The target is a phage tail terminator-like protein from Phenylobacterium sp.

Target sequence: MSSEQAMRGILQTRLLTLGWAEWTAFEGKGFADGREPNGTIPYQEVETRFASAVPIGLARTDMLGGTFQVRLMWPVAQVRASGIGAPNARAEAIKALFPRTWKQKTGGQTVKITRAPAITRGPPQGDRDVTIVRVRFADR

Starting minibinder: SSRRIKRLDARINRIFARMVRILKRINALEQALASADGKDSKELEKAIAELEKRLPRLGKLADKLFAKLVKAAKEAEEEHHH

Computed backbone of the complex, before any changes:
Amino acid sequence: MSSEQAMRGILQTRLLTLGWAEWTAFEGKGFADGREPNGTIPYQEVETRFASAVPIGLARTDMLGGTFQVRLMWPVAQVRASGIGAPNARAEAIKALFPRTWKQKTGGQTVKITRAPAITRGPPQGDRDVTIVRVRFADR
Amino acid sequence: SSRRIKRLDARINRIFARMVRILKRINALEQALASADGKDSKELEKAIAELEKRLPRLGKLADKLFAKLVKAAKEAEEEHHH
Repeated sequence: MSSEQAMRGILQTRLLTLGWAEWTAFEGKGFADGREPNGTIPYQEVETRFASAVPIGLARTDMLGGTFQVRLMWPVAQVRASGIGAPNARAEAIKALFPRTWKQKTGGQTVKITRAPAITRGPPQGDRDVTIVRVRFADR
Repeated sequence: SSRRIKRLDARINRIFARMVRILKRINALEQALASADGKDSKELEKAIAELEKRLPRLGKLADKLFAKLVKAAKEAEEEHHH
């Protein structure tokens, strides 16, 4: 298992502490059972983007890091009717999972949060209102 | 019905709000731990561990409620078409 795969797994496992495993679309795979989301049901999409290696010290090792992104896909009709309270509640829970004090080492791989997570509004996607949580991480 | 969906949504949101409060408390304890000496560190670590055990339990409860929400949404959609 590569370091990237291990770090992705650590971040995804942490996220799923809040539930919604069945309504999480994973990068490249989609939902685990191949379902398509019902237009009336919120869900989340996860993506891990690794930055280019950053040298630390003289040619010893590169720091590996990037951004773990969760896109909360809420029905537009629900947000128009009720405001952003529901997607924001989940976004705040995700932000709270990944404070700068959080560090996890699993199987020799470390993940550390390098910045307080950011919550932003994304562009609408069809019938979905989008809230984005971005988590910046590194292997040290 | 629409009323059942609304009630389930509200319950799920309250669980998320409770998780946020727990996670904020954990973060405050971790900040205190960073400045604590060895004796106090052990008590803080224990308090953090107890709070962290509650998160998966709340996550499972949220999942159960979400499964009910999915079922209620499917039933409401079928009633609309039949």

All structures and outcomes here are computed predictions, not experimental measurements.

The first variant makes two substitutions in binder helix 1, V20M and N27T. V20 rests on target E92 and A93, while N27 touches target P99 and hydrogen-bonds to T101. The variant ranks lower than the starting design, which remains the baseline. No reliable pose emerges, and neither substitution can be blamed alone.

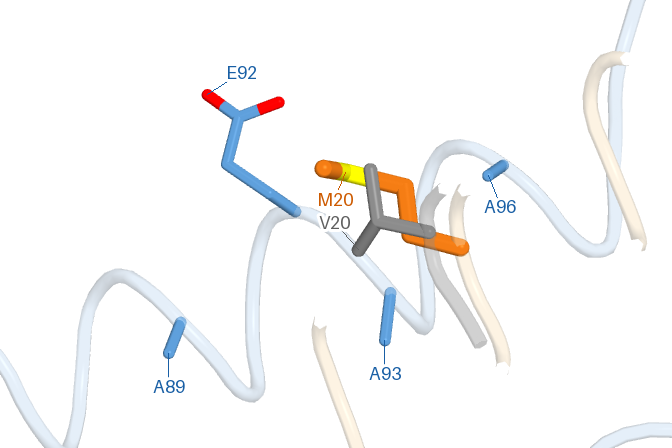
V20M near target A89, E92, A93 and A96, with the old side chain gray, the new one orange and target residues blue. Each close-up shows one of several predicted models, with close polar atoms joined by dashes; the text follows the consensus of the predictions, so the two can differ.

V20L changes the same valine, this time with L55F in helix 2, where the leucine grazes target T17. Predicted affinity falls. The binder cannot be placed with confidence, so crowding by either larger side chain is only a possibility.

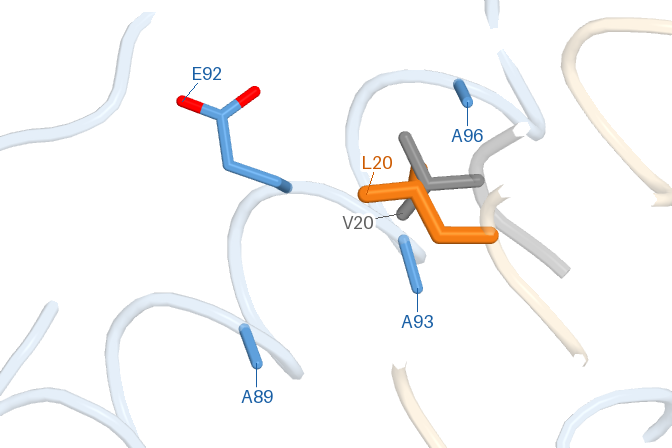
V20L beside target A89, E92, A93 and A96.

Next come F16E and E30K. The binder's F16 ring lies against target A89 and R90, and E30 just reaches target T101. This pair ranks lower, with no dependable pose. Putting a charge in place of a packed ring could be costly, but that effect is entangled with the charge reversal at position 30.

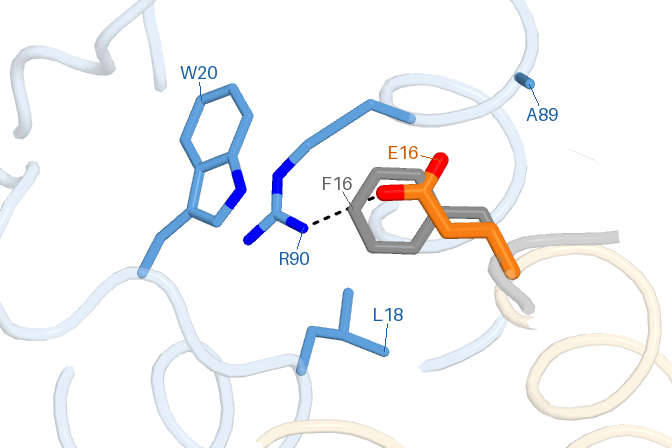
F16E among target L18, W20, A89 and R90.

D63L replaces a helix 2 aspartate that sits against target G19 and hydrogen-bonds to the backbone of W20. Predicted affinity falls, and the binding geometry is uncertain. A leucine side chain cannot make that bond, which is a plausible reason.

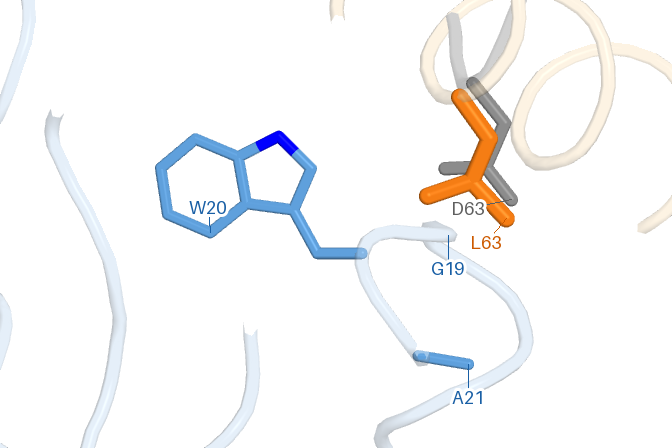
D63L, superimposed on the baseline pose, with target G19, W20 and A21.

V70L lengthens the binder valine that meets target W23 and I41. The result ranks below the baseline. Leucine may fit this loop surface less well, though there is no trustworthy pose in which to check.

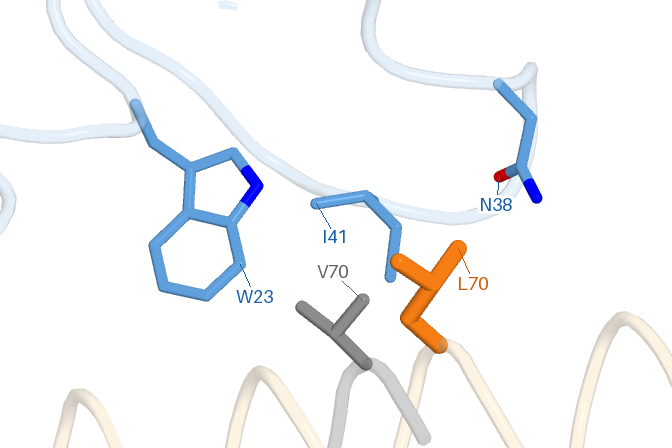
V70L near target W23, N38 and I41.

D63N and F66M together alter the aspartate bonded to the target backbone and the phenylalanine nestled among target W20, W23, I41 and P42. Predicted affinity falls. The complex is too uncertain to read, and the two effects cannot be separated.

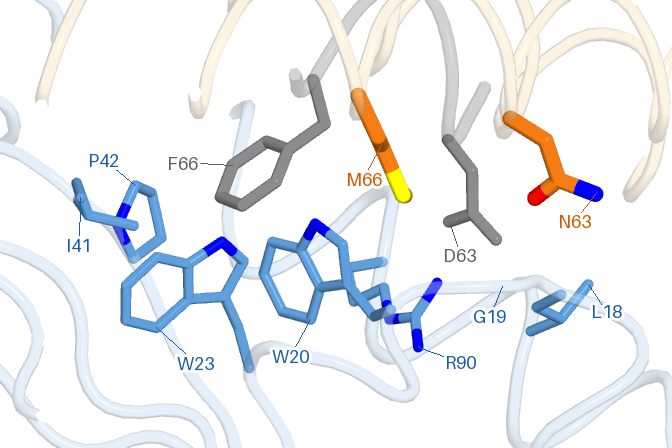
F66M and D63N with target L18, G19, W20, W23, I41, P42 and R90.

D63I puts a branched hydrocarbon where the binder's aspartate meets target G19 and W20. It ranks lower and yields no convincing pose. As with leucine, the likely cost is a target backbone group left without its hydrogen-bond partner.

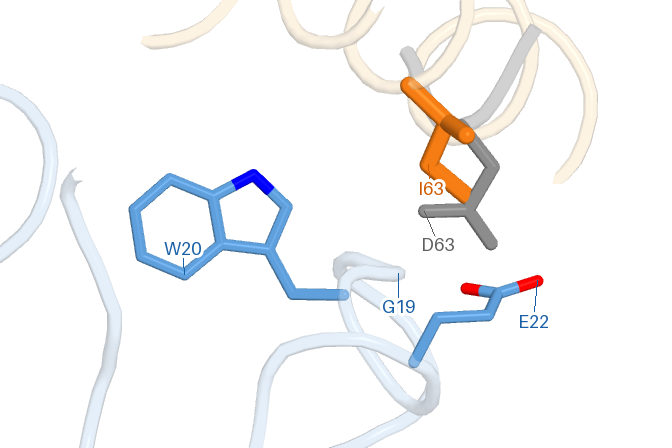
D63I beside target G19, W20 and E22.

L23K exchanges the helix 1 leucine lying on target A96 and L97 for lysine. Predicted affinity falls. The new contacts cannot be established, but a charged group presumably suits this nonpolar patch poorly.

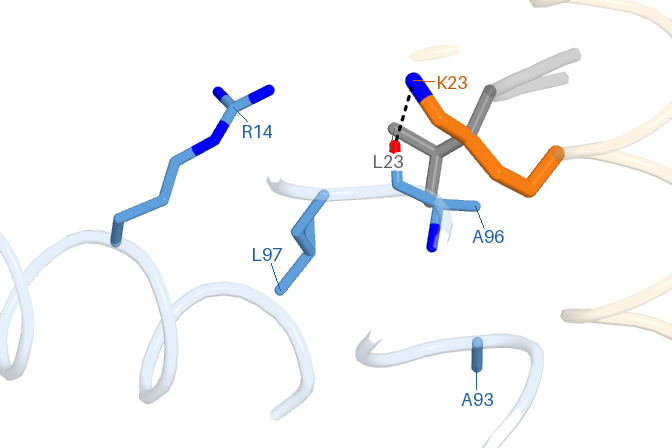
L23K near target R14, A93, A96 and L97.

N13E gives the binder a longer, acidic side chain where asparagine touches target A86. Predicted affinity rises sharply, and this variant becomes the baseline. E13 lies against both G85 and A86 of the target. Elsewhere, binder K6 reaches target A81, binder D9 hydrogen-bonds to target W74, and binder N27 switches its hydrogen bond from target T101 to the backbone of A96. Glutamate forms no salt bridge here, so the benefit may come from helix 1 seating better along its length.

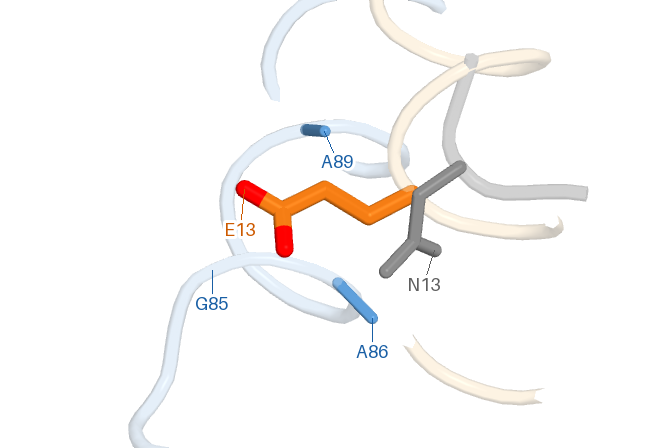
N13E with target G85, A86 and A89.

On this baseline, D63N is tried alone, turning the carboxylate at target G19 and W20 into an amide. The variant ranks far lower. N63 keeps the backbone hydrogen bond but loses contact with G19; the recently gained contacts of binder K6 and D9 disappear, and N27 returns to target T101. Since leucine and isoleucine also lose ground here, the site seems to favor aspartate specifically, perhaps because a charged acceptor makes the stronger bond.

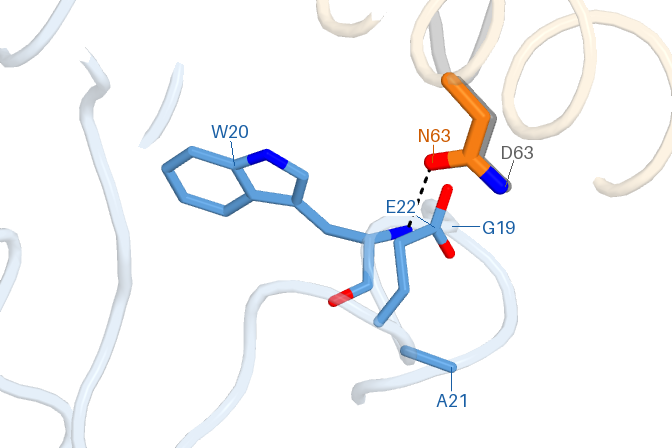
D63N beside target G19, W20, A21 and E22.

V20I adds one carbon to the binder valine on target E92 and A93. Predicted affinity falls steeply. Isoleucine touches the same residues, while binder E52 gains a salt bridge to target R14 and binder D9 loses its bond to target W74. These contacts hardly explain so large a drop. Extra bulk may disturb closely packed helices, which would also fit the methionine and leucine variants.

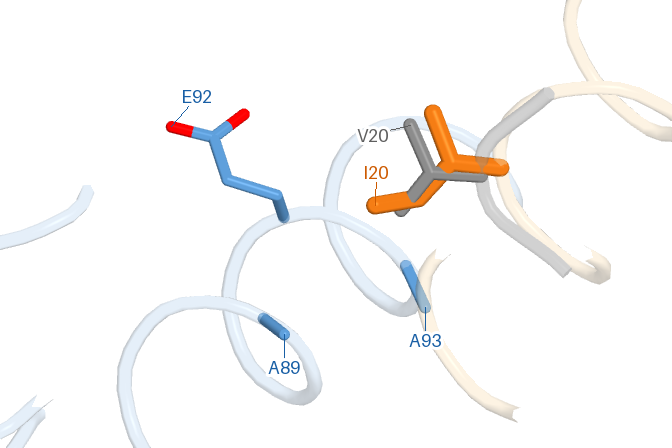
V20I against target A89, E92 and A93.

F16E now comes by itself, removing the binder ring from target A89 and R90. It ranks far below the baseline, and no credible pose is found. Glutamate could in principle pair with the arginine, but the site appears to need a broad nonpolar face against the alanine and the arginine's aliphatic stem.

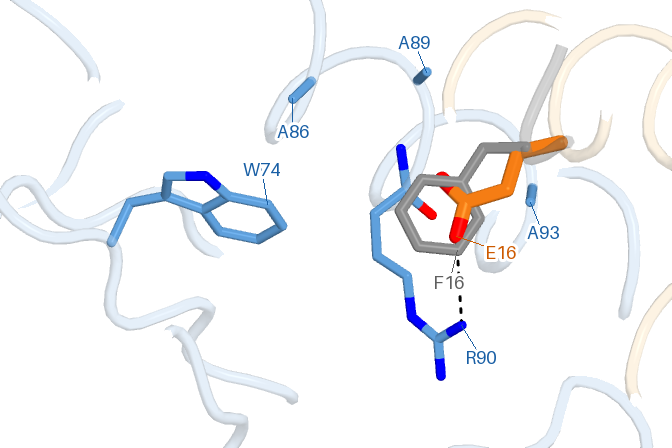
F16E among target W74, A86, A89, R90 and A93.

L55F alone enlarges the binder leucine that skims target T17. Predicted affinity falls. The ring does settle against target T17 and L18, so the added contact leaves the loss unexplained; accommodating it may introduce strain.

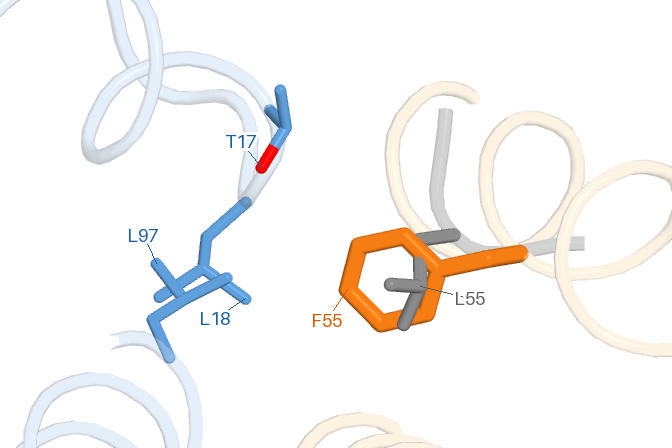
L55F near target T17, L18 and L97.

D9L and G59A change one residue in each binder helix. D9 hydrogen-bonds to target W74 and Q78, and G59 only brushes target T17, L18 and G19. The variant ranks higher, and both substitutions pass into the baseline. L9 lies against W74 and Q78 in place of the polar bonds, and A59 rests on L18. Leucine probably covers the tryptophan at less cost in desolvation, while alanine may fill a small gap and steady its helix. Either or both could supply the gain.

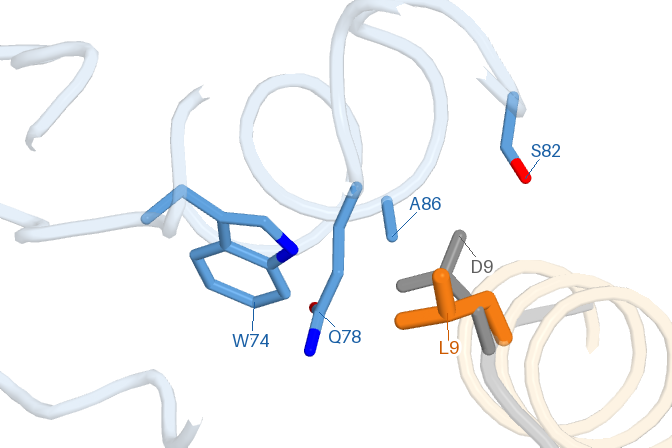
D9L with target W74, Q78, S82 and A86.

F66M, on its own, puts a flexible side chain where the binder ring contacts target W20, W23, I41 and P42. Predicted affinity is essentially unchanged, and the baseline keeps phenylalanine. Methionine retains these partners except I41, and binder D63 picks up target W23. A sizeable hydrophobic group seems sufficient, aromatic or not.

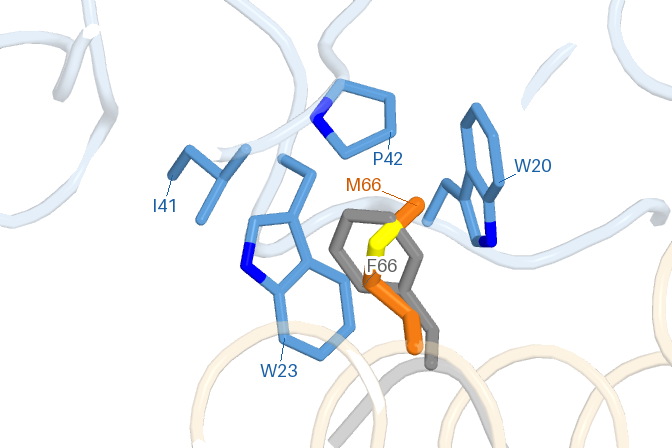
F66M among target W20, W23, I41 and P42.

L23I moves the branch point of the binder leucine, which now touches target A93, A96 and L97. The variant ranks about level and is not carried forward. Isoleucine keeps A96 and L97 but loses A93. Binder I5 and Q31 gain contact with target Q78 and T101 respectively, while binder F66 loses target I41. These shifts may cancel, and unlike lysine, isoleucine keeps the patch nonpolar.

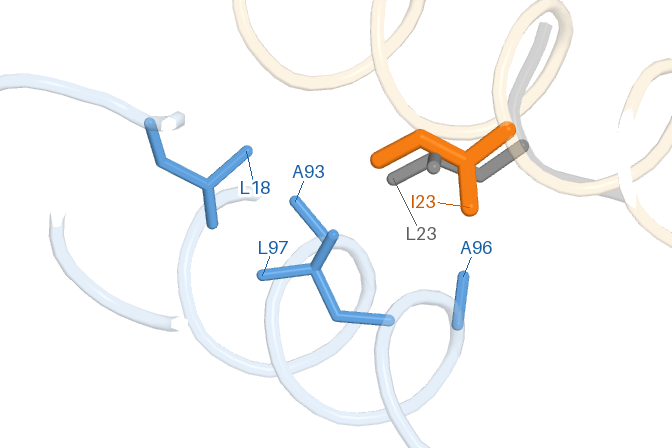
L23I near target L18, A93, A96 and L97.

Q31E and K46R alter a binder glutamine that scarcely reaches target T101 and a lysine with no consistent target contact. Predicted affinity holds about steady, so the baseline stands. E31 remains marginal and R46 finds no lasting partner, which probably explains the indifference.

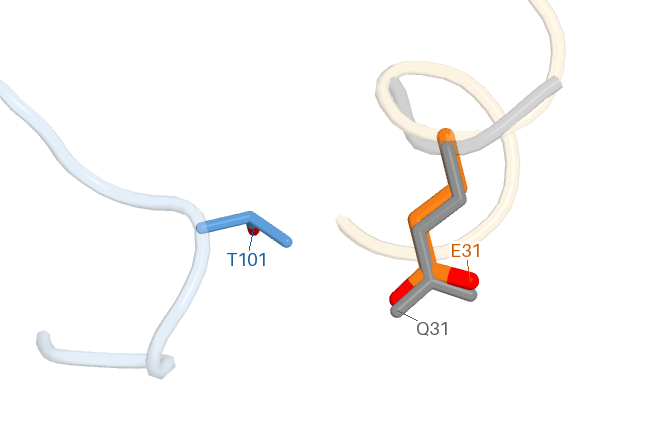
Q31E beside target T101.

The best design overall carries N13E, D9L and G59A. It ranks far higher than the start, and its interface is predicted with confidence.

Final minibinder: SSRRIKRLLARIERIFARMVRILKRINALEQALASADGKDSKELEKAIAELEKRLPRLAKLADKLFAKLVKAAKEAEEEHHH

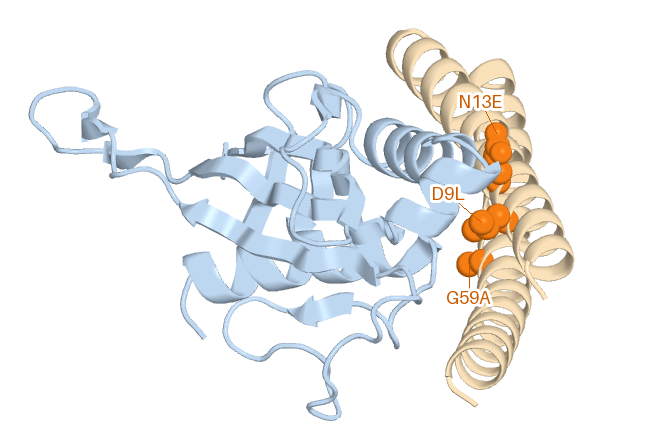
The final complex, with the target pale blue, the binder pale orange and the side chains that differ from the start as orange spheres.

For this target, the predictions favor a largely nonpolar stripe along binder helix 1: L9 on target W74 and Q78, F16 on A89 and R90, M19 on L18, V20 on E92 and A93, and L23 on A93, A96 and L97. Position 16 does best with its ring, position 20 with compact valine, and position 23 with leucine or isoleucine. Among the binder's polar residues, E13 against target G85 and A86 brings the largest predicted gain, and N27 bonds to the backbone of target A96.

On binder helix 2, they favor aspartate at 63 for the backbone of target W20, phenylalanine or methionine at 66 against target W20, W23 and P42, and valine at 70 against target W23 and I41. Alanine at 59, on target L18, is supported only in combination with binder L9. The predictions argue against glutamate at 16, lysine at 23, replacing D63, and added bulk at 20, 55 or 70.